# Editing a minibinder against a 4Fe-4S protein

The target is a 4Fe-4S single cluster domain-containing protein from Gammaproteobacteria, or possibly one domain of it: MTKINMAYFLDCTENEGPGKRSAIWVQGCHFDCPECCNLELQAFQENNIVNINDIMDMLKKAVKAYEIEGVTLLGGEPMLQAKGLSALAHACQKIGLSVMIFTGFTLDLLRKKPIQGSTELLEYTDVLVDGLYMKNLPENLRNWCGSTNQRFHYLSARYDSTIETDVRYSPTIEIAVSPDSLRVSGFPL

The starting binder has 67 residues: PTEEERKRLLLEIAKPALEAVGFSDVEFSLFIEDGKVKAKMWMKDKDNNKLSFEVKFYGNVLTLREI

The two are predicted to dock like this:
């Protein structure tokens, strides 16, 4: 039974890629990025071990409730869980959900030195945004990127580079409320 | 997902959260347009610029889109 370590899940967000999407943040990151906005997700600790079938049920509910067009994979480092996430991405494609991934690796490195499952995960990915966030290279034009070193890779025909500057996708502020936490995120912060 | 619950979220959660991260003069209104409950928020940023947002409710997530 395929499982992933999921730190956080949003049913529907407009802040993490084109259109309405579910967003999944995975736990664990080997990069030591002091300016990372997800510092709590760098630790390699178990948070919420979830099988892929349960995640797909949550995504199908989000399709019904909000008409999401895709899923975005973020967090610590998604590529460190690429085996499990490739199964998820494949299932998403089967029901018409696009897949977008943010990774600290570069695409060139992933192709030269694949991690277990990363080749398969990339096969089921529509958009990859690669590169570590770098505070000294602030991004001022493109959607969803924090720094200018990050690059969009269009791995299918589903999207093209026009989404990077499409004003329909920014700016937003999101306030996520749970029983024990409150998060404010978004462009003007 | 009632109108009263949305008002509570705006007044008791969203307004204080936005003020905590540095916005000021945070106000909101709920209204009905085309049979649907809609919300708007107004606030000032740290530079005293007035900002206006349309508010959407996605379950436990409030999305503010600048207008």
């Amino acid at each position: 039974m395929t499982k992933i370590n999921m730190a956080y899940f949003l049913d529907c967000t407009e802040n993490e890629g084109p259109g309405k999407r579910s967003a999944i943040w995975v736990q664990g990151c080997h990069f030591d990025c002091p300016e990372c906005c997800n510092l709590e997700l760098q630790a390699f600790q178990e948070n919420n071990i979830v099988n892929i079938n349960d995640i797909m049920d949550m995504l199908k509910k989000a399709v019904k409730a909000y008409e999401i067009e895709g899923v975005t994979l973020l967090g610590g480092e998604p590529m460190l869980q690429a085996k499990g996430l490739s199964a998820l991405a494949h299932a998403c494609q089967k029901i018409g959900l696009s897949v977008m991934i943010f990774t600290g690796f570069t695409l060139d490195l992933l192709r030269k030195k694949p991690i277990q499952g990363s080749t398969e995960l990339l096969e089921y990915t529509d958009v990859l945004v690669d590169g570590l966030y770098m505070k000294n290279l602030p991004e001022n034009l493109r959607n969803w990127c924090g720094s200018t070193n990050q690059r969009f890779h269009y791995l299918s025909a589903r999207y093209d580079s026009t989404i990077e500057t499409d004003v329909r996708y920014s700016p937003t502020i999101e306030i996520a409320v749970s029983p024990d936490s409150l998060r404010v995120s978004g462009f003007p912060l | 997902p009632t109108e009263e619950e949305r008002k509570r979220l705006l007044l008791e959660i969203a307004k204080p959260a936005l003020e905590a991260v540095g916005f000021s003069d945070v106000e909101f209104s709920l209204f009905i347009e085309d049979g649907k409950v809609k919300a708007k928020m107004w606030m000032k940023d740290k530079d005293n610029n007035k900002l206006s947002f349309e508010v959407k409710f996605y379950g436990n997530v409030l999305t503010l889109r600048e207008i």

The binder's strand 4 pairs with the target strand running from I173 to V177. Binder helix 1 lies against hydrophobic target residues, including I175, V184 and L189, while strand 3 reaches target C12, E14, K20 and Y66.

All structures and binding effects here are computed by a model, not measured. Each step edits the reference, meaning the best design so far.

## Strand 4, helix 1 and the end of strand 3

What do L64Y and R65V do together? Binder L64 pairs its backbone with target I173 and packs against it. R65 forms a salt bridge with target E14, hydrogen-bonds to the R168 backbone and rests on T172. The variant is predicted to bind worse, and the model cannot place it reliably. Tyrosine may crowd I173, and valine cannot form a salt bridge, but either edit could be responsible.

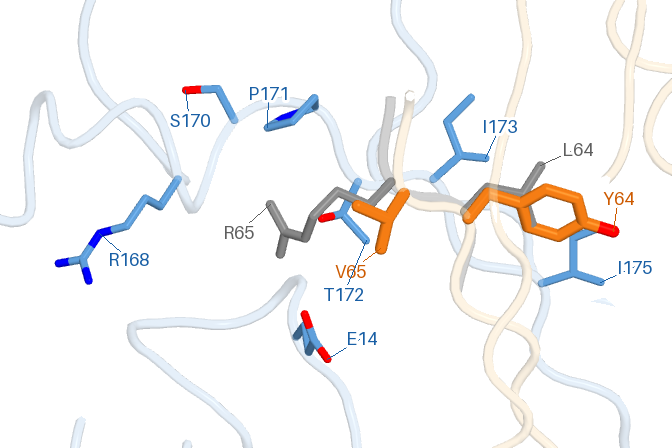
L64Y and R65V near target E14, R168, T172 and I173, with old side chains in gray, new ones in orange and target residues in blue. Here and below, any dashes link polar atoms that lie close in one sampled model; the text follows the consensus of the predictions, so the two can differ.

How does V21I fare in helix 1, where the valine touches target V184 and L189? It is predicted to be tolerated, and the reference stays. Isoleucine only grazes those residues, and binder A17 loses touch with target L182, so the extra carbon seems to buy no useful packing.

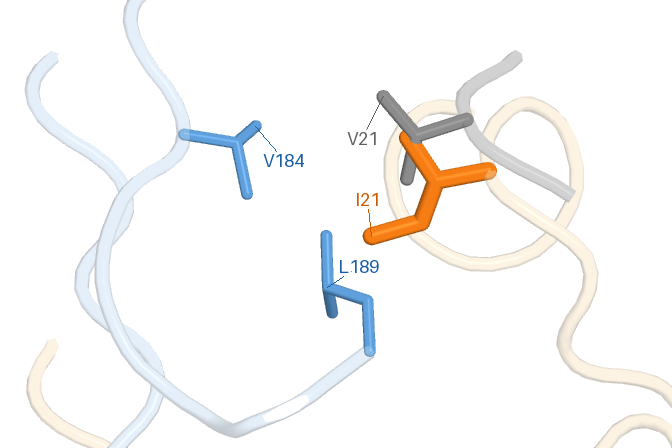
V21I beside target V184 and L189.

What about Y58K with E66K? Binder Y58, in strand 3, lies against target C12, E14, K20 and Y66 and hydrogen-bonds to E14. Binder E66, in strand 4, has no lasting target contact. By the model, this variant is far less likely to bind, and its position is uncertain. Losing the well-surrounded ring is the likelier cause, though the charge reversal at 66 may contribute.

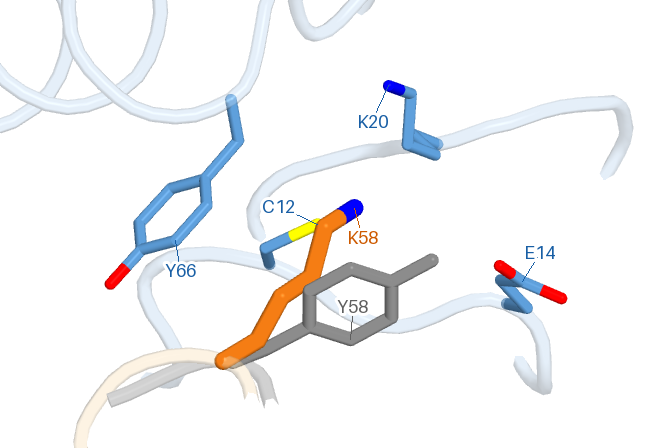
Y58K, laid onto the reference pose, with target C12, E14, K20 and Y66.

## Along strand 4 and across to position 21

What happens with T63I? This strand 4 threonine touches target E14, T172 and E174, and hydrogen-bonds to E174. The edit is predicted to destabilize the complex, and no dependable arrangement emerges. Isoleucine keeps the branched shape but lacks the hydroxyl, which probably matters between two glutamates.

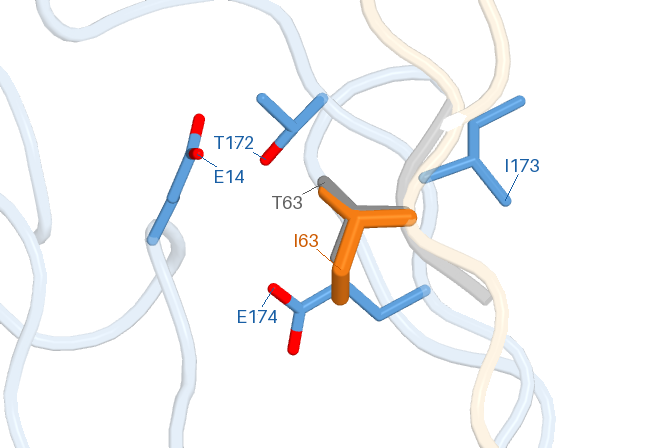
T63I, laid onto the reference pose, with target E14, T172 and E174.

How does R65Q compare with the arginine that reaches target E14, R168 and T172? Predicted binding is about the same, and the reference is unchanged. Glutamine merely brushes target E14, S170, P171 and T172. The salt bridge therefore looks dispensable, at least when a polar side chain takes its place.

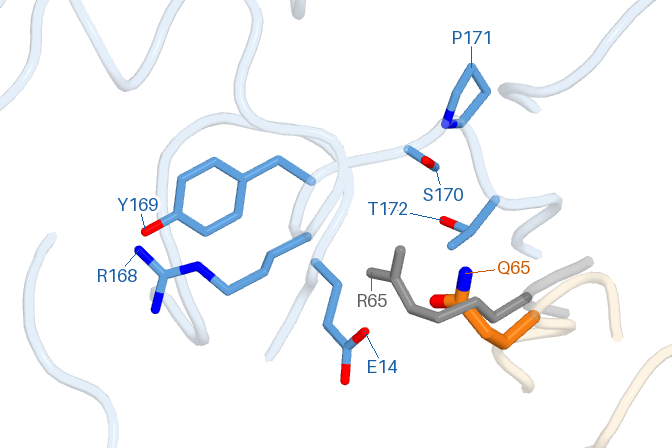
R65Q near target E14, R168, S170, P171 and T172.

What does V21R do at the valine's contact with target V184 and L189? The model finds this variant about as likely to bind as the reference, which stands. Arginine packs against both residues, presumably using its hydrocarbon stem while the charged tip stays in water.

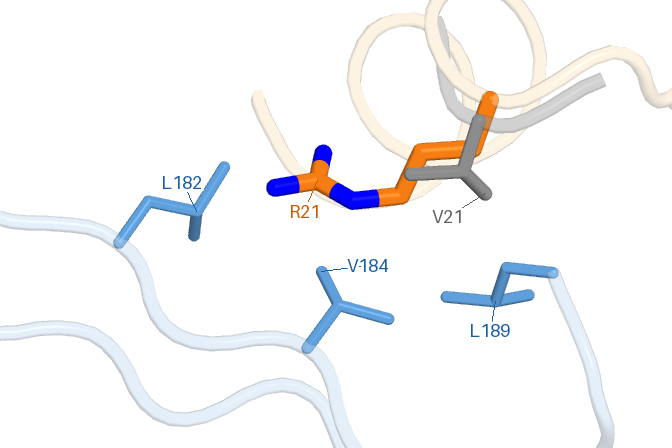
V21R with target L182, V184 and L189.

How do N60E and R65Y behave together? Binder N60, in the loop before strand 4, shares a backbone hydrogen bond with target V177, and R65 contacts E14, R168 and T172. The pair is predicted to be damaging. The binder docks differently, with E60 against target P179 and Y65 touching E174 and hydrogen-bonding to the C12 backbone. These contacts apparently do not make up for the original ones, and the shift cannot be assigned to one edit.

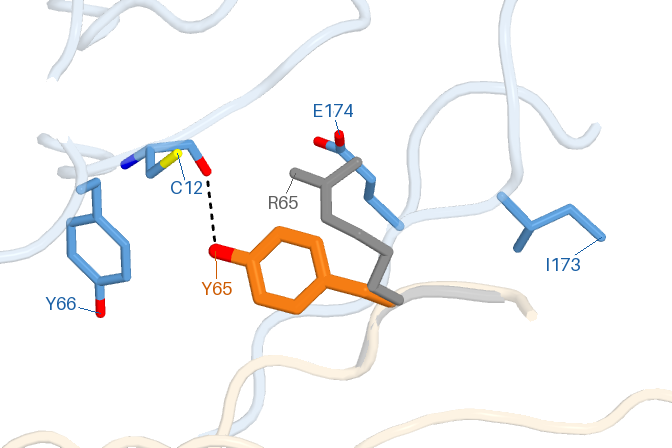
R65Y near target C12, Y66, I173 and E174, with the old binder laid onto the new pose.

And R65M alone, replacing the arginine that meets target E14, R168 and T172? It is predicted to bind worse, with no trustworthy placement on the target. Methionine and glutamine both lack arginine's charge, yet only glutamine holds level, which suggests that polarity matters here more than charge.

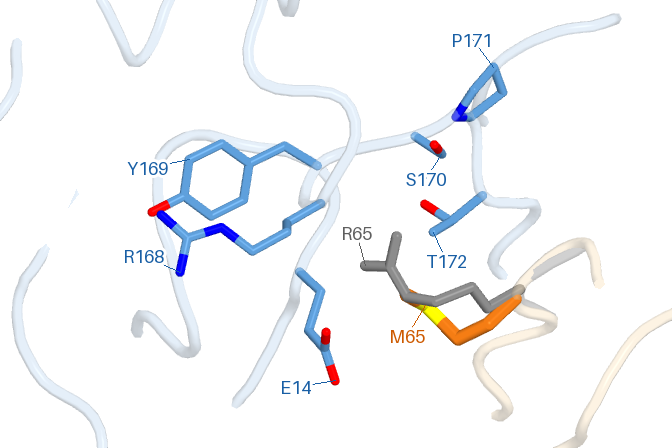
R65M near target E14, R168, S170 and T172.

What comes of combining V21L and T63N? Binder V21 touches target V184 and L189, while T63 sits against E14, T172 and E174 and hydrogen-bonds to E174. This variant is predicted to bind far better and becomes the reference. L21 packs against target V184 and F187, and N63 hydrogen-bonds to both T172 and E174. Some contacts disappear: binder A17 with L182, F23 with I173, and R65 with the R168 backbone. The amide's ability to bridge two polar neighbors and the leucine's different reach could both help, but neither edit is tried alone.

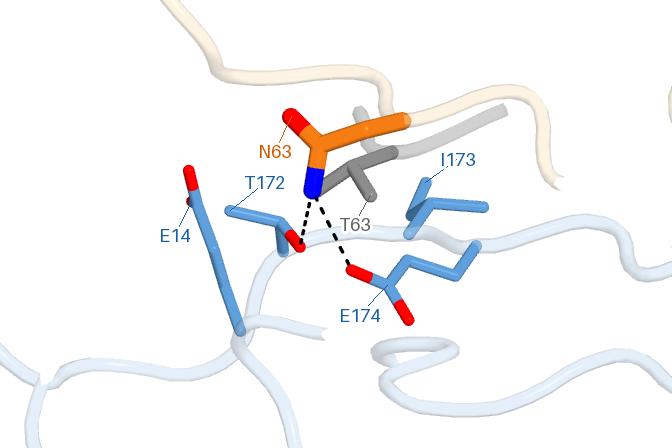
T63N with target E14, T172, I173 and E174.

## Around positions 58 to 63

What is the effect of F23G with Y58M? Binder F23, in the loop after helix 1, now rests on target F187, and Y58 contacts C12, E14, K20 and Y66. The pair is predicted to destabilize the complex greatly. Glycine makes no lasting contact, and methionine touches C12, T13 and E14 but loses K20, Y66 and the hydrogen bond. Binder A17 gains contact with target I175, and R65 gains hydrogen bonds to S170, apparently too little to offset the missing rings. The cost cannot be divided between the edits.

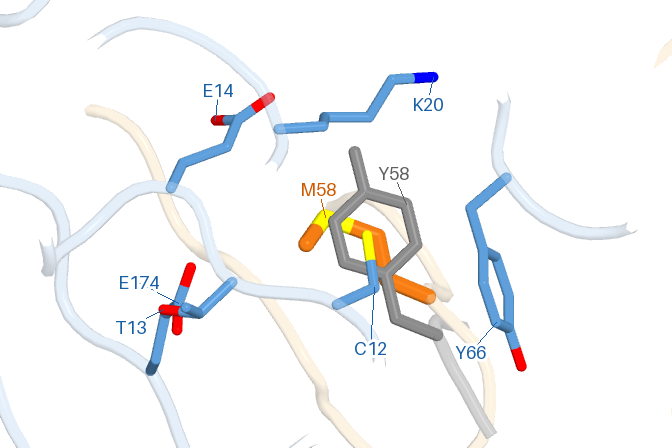
Y58M with target C12, T13, E14, K20 and Y66.

How does N63H fare, where asparagine hydrogen-bonds to target T172 and E174? By the model, it is less likely to bind. Histidine touches E14, T172 and E174, and binder N60 gains packing against target V177, but the hydrogen bond to T172 is gone. The bulkier ring may be unable to satisfy both partners as the amide does.

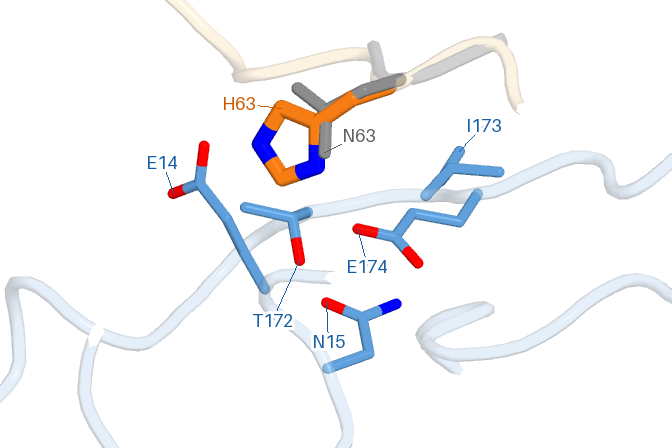
N63H with target E14, T172 and E174.

What does Y58H do by itself, in place of the tyrosine among target C12, E14, K20 and Y66? It is predicted to be highly damaging. Histidine still touches C12 and hydrogen-bonds to E14, but no longer packs against E14, K20 or Y66. The hydrogen bond alone seems insufficient, and tyrosine's broad packing probably counts for much.

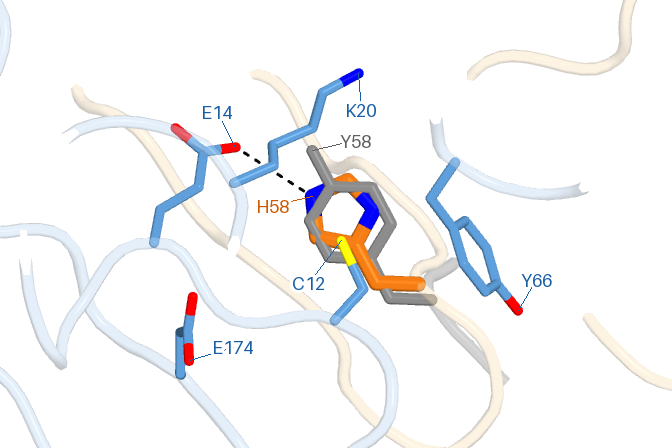
Y58H with target C12, E14, K20 and Y66.

What about N60D, at the loop residue whose backbone bonds to target V177? It is predicted to be tolerated and is not carried forward. The bond survives, and binder R65 picks up hydrogen bonds to target S170 without evident benefit. A backbone contact can plausibly persist through such a similarly shaped replacement.

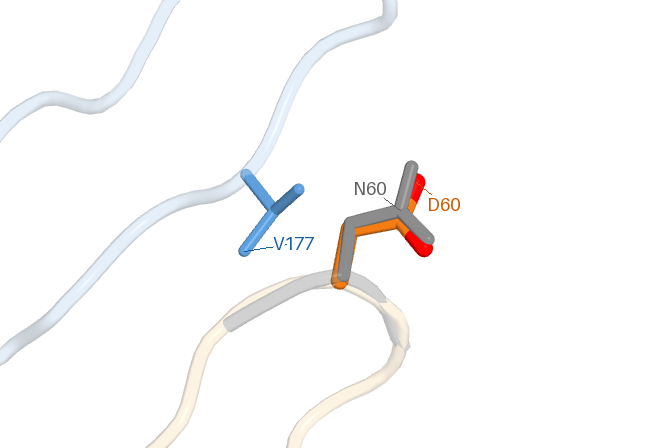
N60D beside target V177.

## Helix 1 and strand 2

What does L18M do in helix 1, where the leucine now only skims target I173 and I175? It is predicted to be advantageous and becomes the new reference. Methionine packs against I173, binder A17 settles onto target I175, and R65 gains a hydrogen bond to the S170 backbone. The longer, flexible side chain probably reaches hydrophobic surface that branched leucine leaves loosely covered.

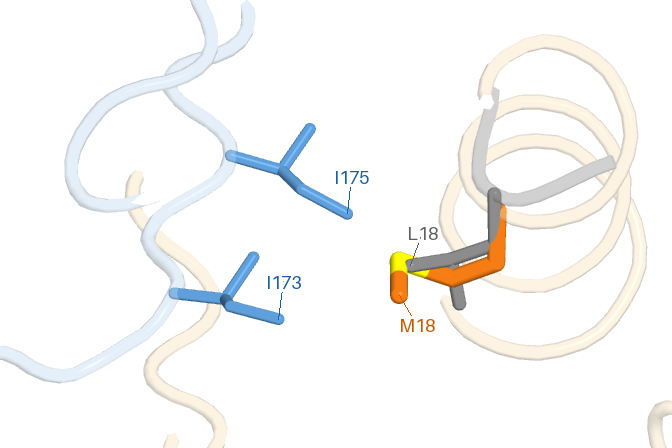
L18M with target I173 and I175.

How does W42F fare in strand 2, where tryptophan has no lasting contact with the target? Predicted binding is essentially unchanged, and the reference stays. Phenylalanine makes no steady contact either, as fits a position outside the interface.

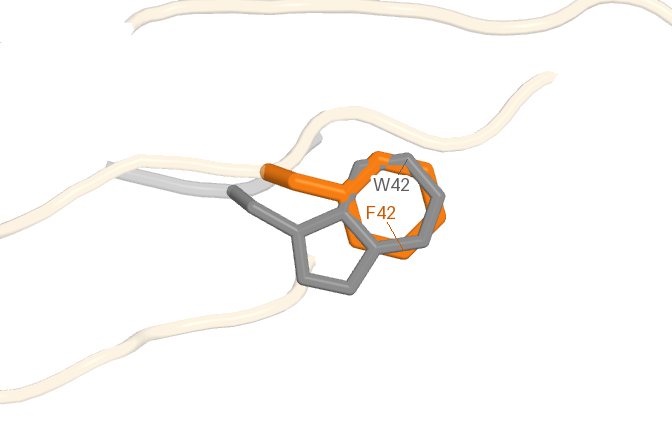
W42F, with no target residue close enough to be drawn.

## What this target wants

The best design overall carries L18M, V21L and T63N. It has a confidently modelled interface and is predicted to bind far better than the start.

Its sequence is: PTEEERKRLLLEIAKPAMEALGFSDVEFSLFIEDGKVKAKMWMKDKDNNKLSFEVKFYGNVLNLREI

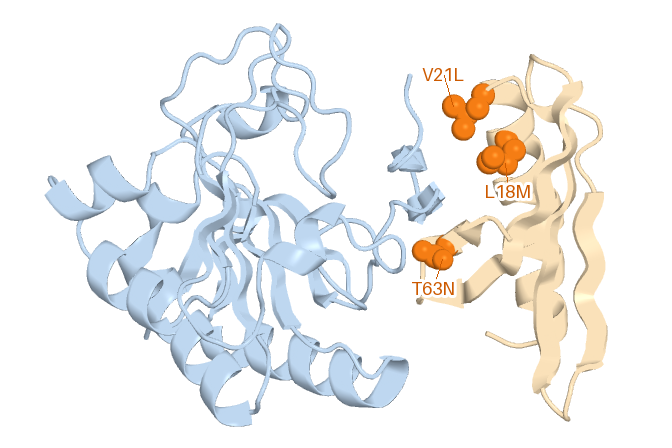
The final complex, with the target in pale blue, the binder in pale orange and side chains that differ from the start as orange spheres.

The predicted interface rests on backbone pairing of binder N60, L62 and L64 with target V177, I175 and I173. Beside it, the predictions favor hydrophobic cover: binder M18 and F53 on target I173, A17 on I175, L21 on V184 and F187, and F23 on F187. Position 21 appears forgiving, since isoleucine and arginine each match valine.

Around target E14, the predictions favor the full tyrosine at binder position 58, a small hydrogen-bonding side chain such as asparagine at 63, and a long polar one, arginine or glutamine, at 65. They argue against replacing Y58, putting isoleucine or histidine at 63, or putting methionine at 65. L64Y, F23G, N60E, E66K, R65V and R65Y appear only in pairs predicted to bind worse, so they deserve caution, although their individual effects are unknown.